# Nanobody mutations against a Weizmannia acidilactici methyltransferase

An isoleucine on a strand of the *Weizmannia acidilactici* methyltransferase lies at the heart of this site, touched by several residues of the starting nanobody. All structures and binding effects here are computed predictions, not measurements.

Target sequence: MGWTTDLPKTLANIFGYLKPVGTFIFSWEHPFYSRIAYNGKQFIMKESYHDEEPLQKESWHGVPIVMHQRKISTFVNELIRHGFIIENMVEEFFGETDTNSNPNEWYVSQKAALVPPTIIFKASKPQ

Starting nanobody: QVQLVESGGGLVQPGRSLRLSCAASGYILIFIDMAWYRQAPGKQRELVASIFGSGSLLYADSVKGRFTISRDNGKNTVYLQMNSLKPEDTAVYYCNVKFLGYWGQGTQVTVSS

A model of the two together, with the target as the first chain:
Amino acid sequence: MGWTTDLPKTLANIFGYLKPVGTFIFSWEHPFYSRIAYNGKQFIMKESYHDEEPLQKESWHGVPIVMHQRKISTFVNELIRHGFIIENMVEEFFGETDTNSNPNEWYVSQKAALVPPTIIFKASKPQ
Amino acid sequence: QVQLVESGGGLVQPGRSLRLSCAASGYILIFIDMAWYRQAPGKQRELVASIFGSGSLLYADSVKGRFTISRDNGKNTVYLQMNSLKPEDTAVYYCNVKFLGYWGQGTQVTVSS
Repeated sequence: MGWTTDLPKTLANIFGYLKPVGTFIFSWEHPFYSRIAYNGKQFIMKESYHDEEPLQKESWHGVPIVMHQRKISTFVNELIRHGFIIENMVEEFFGETDTNSNPNEWYVSQKAALVPPTIIFKASKPQ
Repeated sequence: QVQLVESGGGLVQPGRSLRLSCAASGYILIFIDMAWYRQAPGKQRELVASIFGSGSLLYADSVKGRFTISRDNGKNTVYLQMNSLKPEDTAVYYCNVKFLGYWGQGTQVTVSS
């Protein structure tokens, strides 16, 4: 199985791999979280939400997955177009007791209190 | 449904090491955020370490420099390497899929002086 450089091909491969009623859960760095940085005084948008960058490659059971950093609507609409049923989305944060206070690190409890660090999709293949 | 199975616990002397494993099965999970928690008798369950889908790591202050969380690329198996174990590390260790409420049954770690 080769890999793909775009979202439609990646989702088509996952859809083909899943058995009927098979469930697929993925989490992603939240697209707002990834675009917010600390400038020494406050957290600001460092990049346009409209910019969609390629993300690093990852592997699942030997199948390569290439994902781009995308708007939420891009992910949702591509899941729908490929025939997935979207069962749930989660963007909650349950870690306000975390003690990391360095604002230049990826996970910062101050930043996570403003913007969820993760978005999760639960999707299934129809029968 | 996701099933989480912890392994690698046991009885060890202070200063020794253990490696815990957590295998996730059931649904296909990609880039999922996972964590280790622990609960000592009479105490509340506490976070030990998190590994996020981004690759970012978070550790409780009590284990920084001694414990390392990691996972297999492309697999939903998460590890906790526990070095320089202390009696205070004695607890049941639980694997968790963050934000979705999936928990394992736990594995006992006992550090006996």

Numbering is sequential along each chain. The binder's CDR1 pairs backbone to backbone with the target strand carrying that isoleucine, Ile25. CDR2 meets the target's Trp106 and Tyr107, and CDR3 reaches its Phe94, Ile25 and Ile120. Each variant mutates the current lead, initially the starting nanobody, and is compared with it.

## Asp33Pro

Does Asp33Pro in CDR1 impair binding? No, predicted binding is about the same, so the mutation is not kept. Aspartate hydrogen-bonds to the target's Thr118, whereas proline only grazes Ser27, Thr118 and Ile120. The binder's Ile28 loses a backbone hydrogen bond too, but its Ile32 gains contact with target Ser27, perhaps compensating.

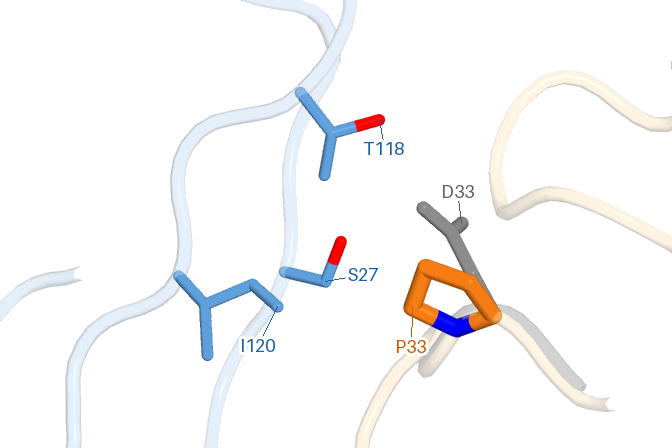
Asp33Pro beside target Ser27, Thr118 and Ile120, with the old side chain gray, the new one orange and target residues blue. In every panel, a dashed line is a polar contact in that particular model; a bond that most other predictions lack is treated as absent in the text.

## Leu100Val

What does Leu100Val in CDR3 do to binding? It severely impairs predicted binding. Leucine rests against the target's Ile25 and Ile120, while the valine variant has no reliable pose. The shorter side chain probably cannot span this hydrophobic patch.

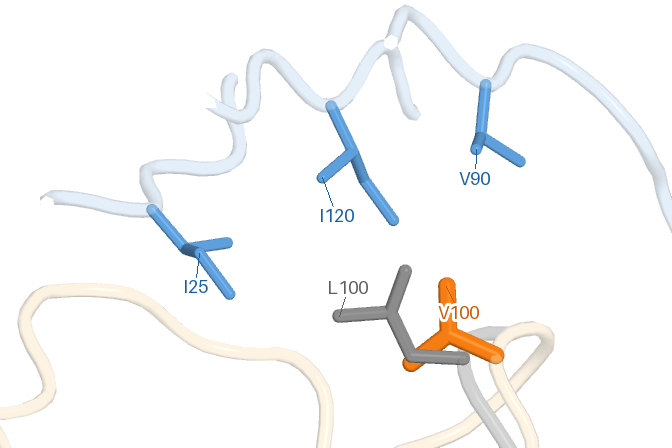
Leu100Val laid onto the earlier design's pose, with target Ile25, Val90 and Ile120.

## Tyr27His

Is binding gained or reduced with Tyr27His in CDR1? Reduced, by prediction. Tyrosine lies against the target's Thr23, Ile25 and Lys122; with histidine, the binder's placement becomes uncertain. A smaller, more polar ring may cover these side chains less well.

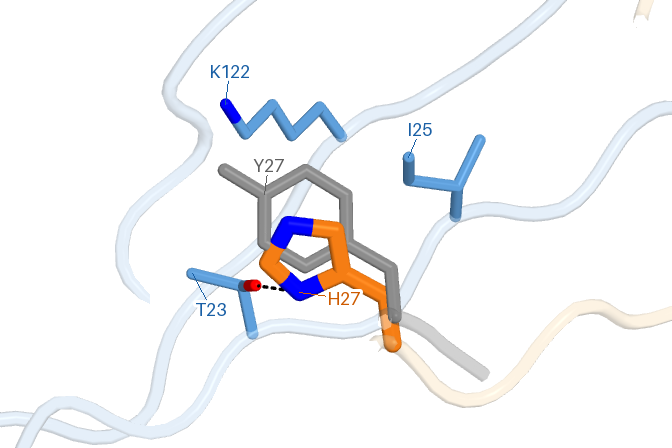
Tyr27His with target Thr23, Ile25 and Lys122.

## Phe52Ile

Is Phe52Ile in CDR2 harmful or helpful? Very harmful, the prediction suggests. Phenylalanine nestles against the target's Trp106 and Tyr107, and isoleucine yields no dependable pose. Hydrophobicity alone seems insufficient beside these aromatic rings.

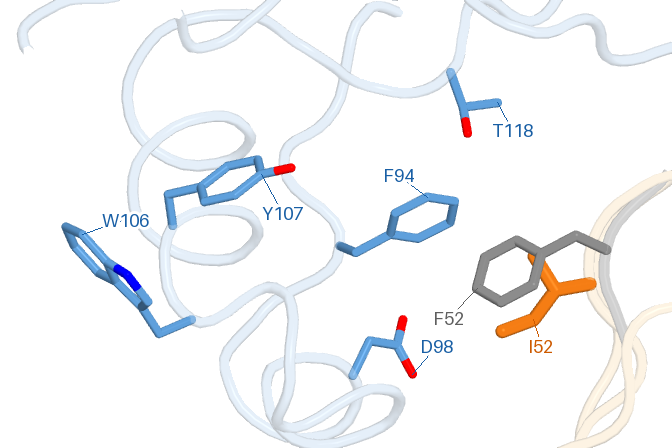
Phe52Ile with target Phe94, Asp98, Trp106, Tyr107 and Thr118.

## Ser54Thr

Does Ser54Thr in CDR2 leave binding unchanged? No, predicted binding goes up, and this variant becomes the current lead. Serine touches the target's Trp106; threonine keeps that contact and also reaches Glu29. Its extra methyl group plausibly fills spare room.

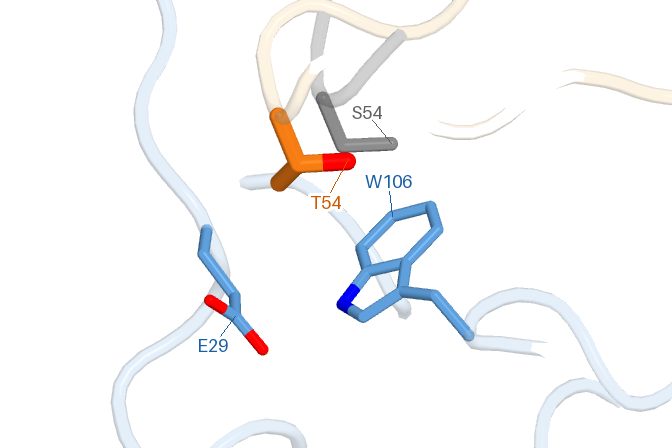
Ser54Thr with target Glu29 and Trp106.

## Tyr27Phe

Does Tyr27Phe compromise recognition of the target? Yes, predicted recognition suffers. Phenylalanine still meets the target's Thr23, Ile25 and Lys122, so the local contacts do not explain the decline, though small changes occur elsewhere. Together with the histidine result, this suggests that both tyrosine's ring and its hydroxyl matter.

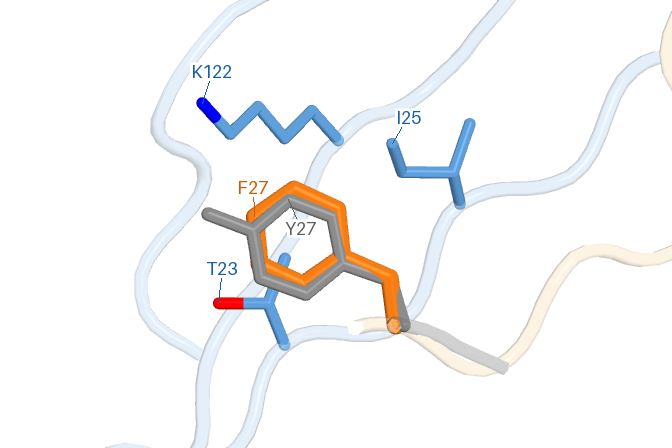
Tyr27Phe with target Thr23, Ile25 and Lys122.

## Phe52Asn

Does Phe52Asn impair binding? Yes, predicted binding is weaker. Asparagine gives up the packing against target Trp106 and Tyr107 and finds no stable partner. The pose shifts: the binder's Tyr27 gains a hydrogen bond to target Lys122, but its Asp33 and Thr54 lose their contacts. Both replacements point to a need for the aromatic ring.

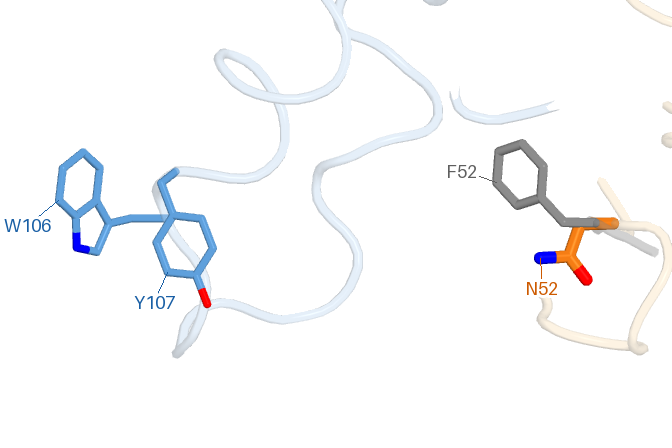
Phe52Asn with target Trp106 and Tyr107.

## Asp33Gly

What does Asp33Gly do to binding? It weakens predicted binding. The hydrogen bond to target Thr118 disappears, and glycine makes no lasting contact. Since proline is tolerated without that bond, the cost may come from empty space or a looser backbone.

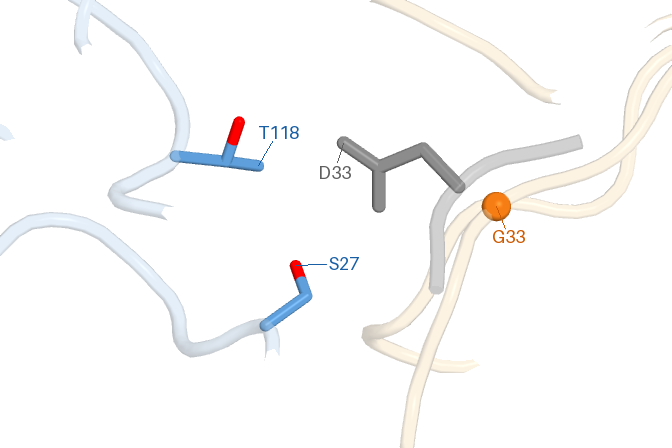
Asp33Gly with target Ser27 and Thr118.

## Leu29Arg

Is binding gained or reduced with Leu29Arg in CDR1? Greatly reduced, by prediction. Leucine presses on the target's Ile25, and with arginine no convincing pose emerges. A charged group probably suits this nonpolar spot poorly and may disturb the adjacent backbone pairing.

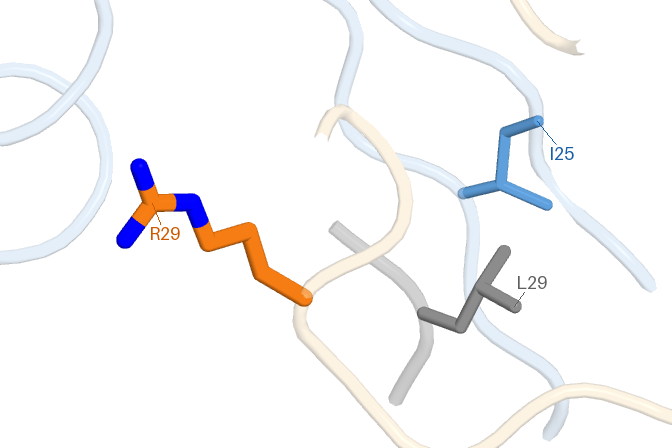
Leu29Arg with target Ile25.

## Ser50Lys

Is Ser50Lys in CDR2 harmful or helpful? Harmful, according to the prediction. Serine brushes the target's Asp98, but lysine forms no salt bridge there and only skims Phe94. The pose moves, and the binder's Lys98 loses its salt bridge to target Glu96. The long side chain may not fit.

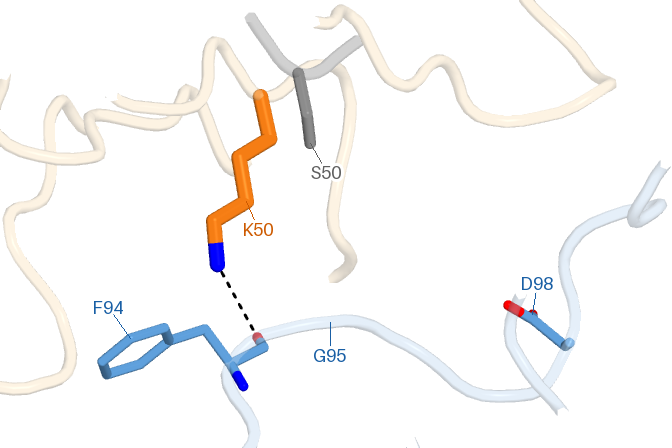
Ser50Lys with target Phe94, Gly95 and Asp98.

## Lys98Pro

Does Lys98Pro in CDR3 leave binding unchanged? No, predicted binding rises, making this the current lead, with Thr54 retained. Lysine's salt bridges to target Glu96 and Asp98 give way to proline packing against Phe94. The pose shifts, and the binder's Ala35, Leu47 and Ser50 also close around that ring. Burying it seems worth more than the salt bridges, which water can weaken.

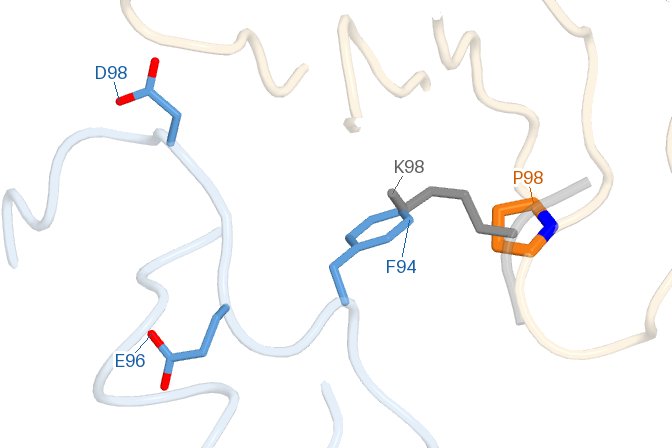
Lys98Pro with target Phe94, Glu96 and Asp98.

## Thr54Gln

Does Thr54Gln compromise recognition of the target? No, predicted recognition is essentially unaffected, and threonine stays. Glutamine keeps the contact with target Trp106 but drops Glu29. The Glu29 contact therefore looks dispensable, and some bulk beyond serine may be what counts.

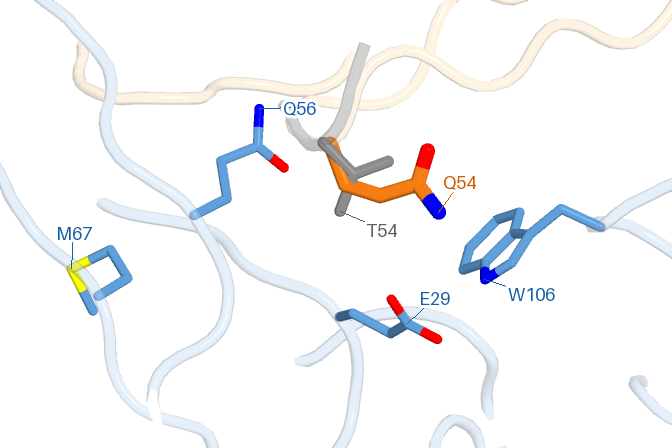
Thr54Gln with target Glu29, Gln56, Met67 and Trp106.

## Phe99Trp

Does Phe99Trp in CDR3 impair binding? Yes, predicted binding falls sharply. Tryptophan keeps phenylalanine's contacts with target Glu92, Phe93 and Phe94 and adds Val90 and Ile120. However, the binder's Ala35, Leu47 and Leu58 all lose Phe94, suggesting that the larger ring pries that cluster apart.

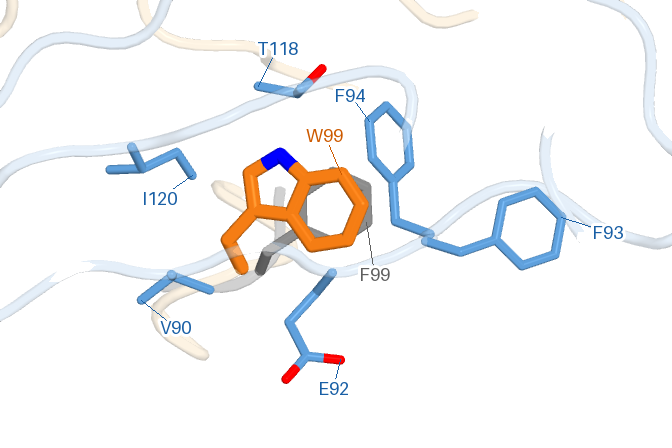
Phe99Trp with target Val90, Glu92, Phe93, Phe94, Thr118 and Ile120.

## Ser56Thr

What does Ser56Thr in CDR2 do to binding? It lowers predicted binding. Both residues touch the target's Trp106, and the binder's Leu58 loses contact with target Thr99. These changes explain little, though a branched side chain may crowd the loop.

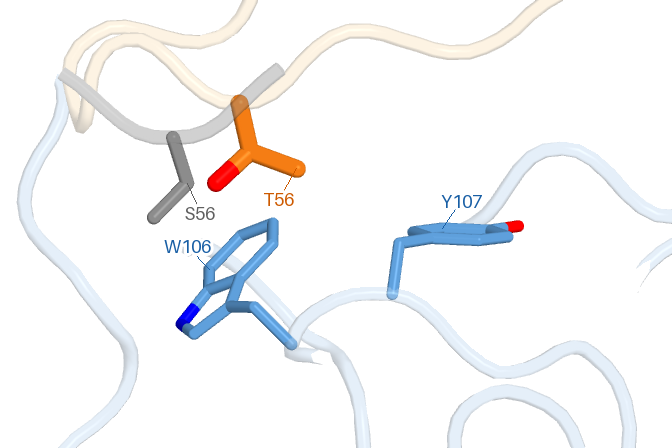
Ser56Thr with target Trp106 and Tyr107.

## Ile32Phe

Is binding gained or reduced with Ile32Phe in CDR1? Reduced, and heavily so in the prediction. Isoleucine fits against the target's Ile25 and Phe26, while phenylalanine leaves the pose unresolved. There is probably too little room for a ring beside the paired strands.

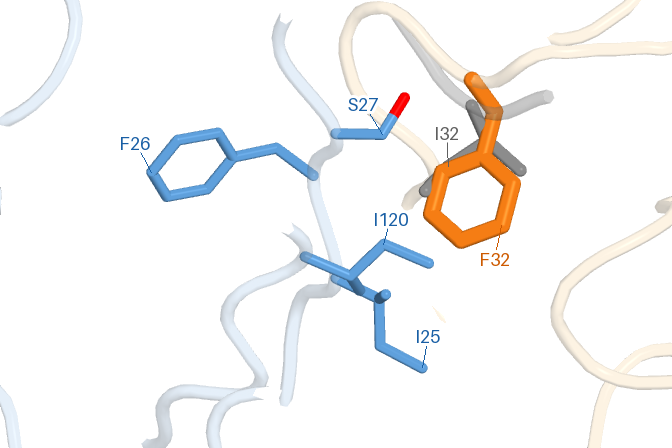
Ile32Phe with target Ile25, Phe26, Ser27 and Ile120.

## Ala35His

Is Ala35His in CDR1 harmful or helpful? Strongly harmful, by prediction. Histidine touches the target's Phe94 as alanine does, but the binder's Ser50 loses its contact with that ring. A bulkier, polar residue likely disrupts the close packing there.

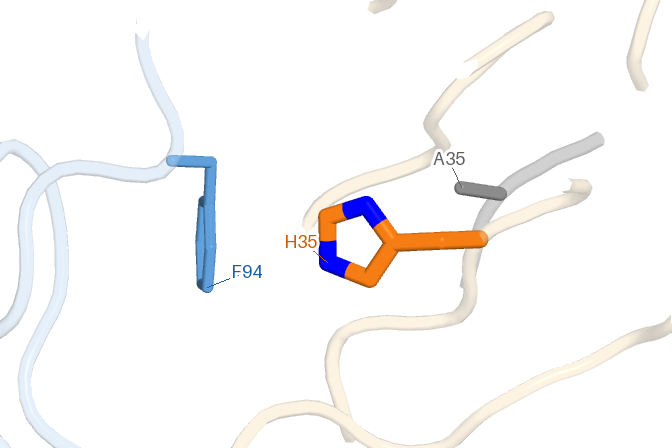
Ala35His with target Phe94.

## Ser56Gly

Does Ser56Gly leave binding unchanged? No, predicted binding improves, and this variant becomes the current lead. Glycine only grazes the target's Trp106, on which serine rests. Elsewhere, the binder's Ile30, Phe31 and Phe52 gain contacts with target Trp3, Met1 and Pro117, respectively, although Phe31 loses a backbone hydrogen bond. Given the threonine result, less bulk or a freer backbone may let the binder settle better.

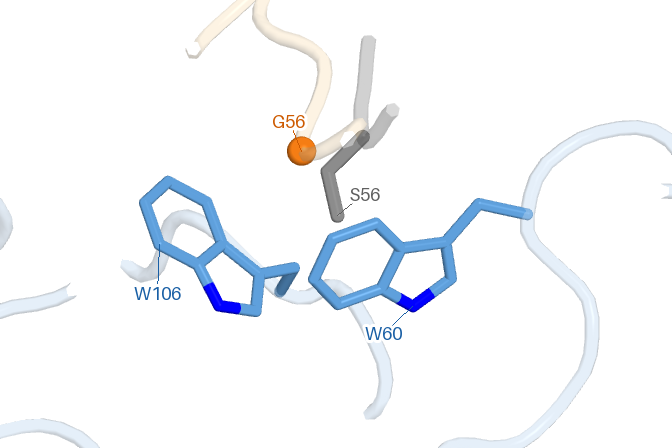
Ser56Gly with target Trp60 and Trp106.

## What this target wants from a binder

The best design carries Ser54Thr/Ser56Gly/Lys98Pro. It has a confidently modelled interface and is predicted to bind far better than the starting nanobody.

Final nanobody: QVQLVESGGGLVQPGRSLRLSCAASGYILIFIDMAWYRQAPGKQRELVASIFGTGGLLYADSVKGRFTISRDNGKNTVYLQMNSLKPEDTAVYYCNVPFLGYWGQGTQVTVSS

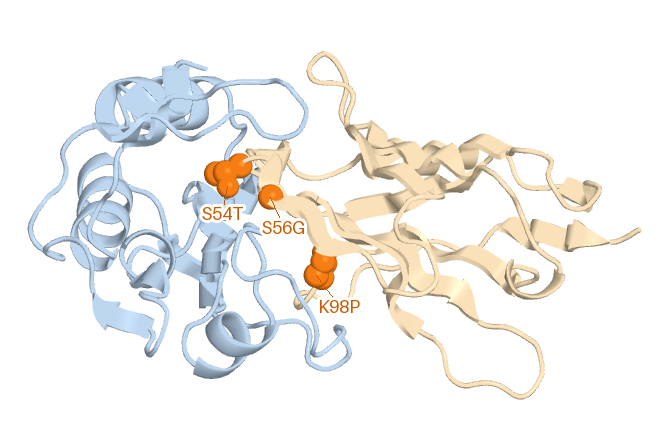
The final complex, with the target pale blue, the binder pale orange and side chains that differ from the start as orange spheres.

Along the target strand from Thr23 to Ser27, the predictions favor backbone pairing through the binder's Ile28 and Ile30. They also favor tyrosine at binder position 27 and well-fitted aliphatic side chains around target Ile25, supplied by Leu29, Ile32 and Leu100.

Around the target's Phe94, they favor snug, mostly nonpolar packing from the binder's Pro98, Phe99 and Leu47, with small residues at 35 and 50, even at the expense of salt bridges.

Near the target's Trp106 and Tyr107, they favor phenylalanine at binder position 52, threonine or glutamine at 54 and glycine at 56. Position 33 accepts aspartate or proline better than glycine.

The predictions argue against positive charge at binder positions 29 and 50, extra bulk at 32, 35, 56 and 99, a shorter side chain at 100, and losing the ring at 52.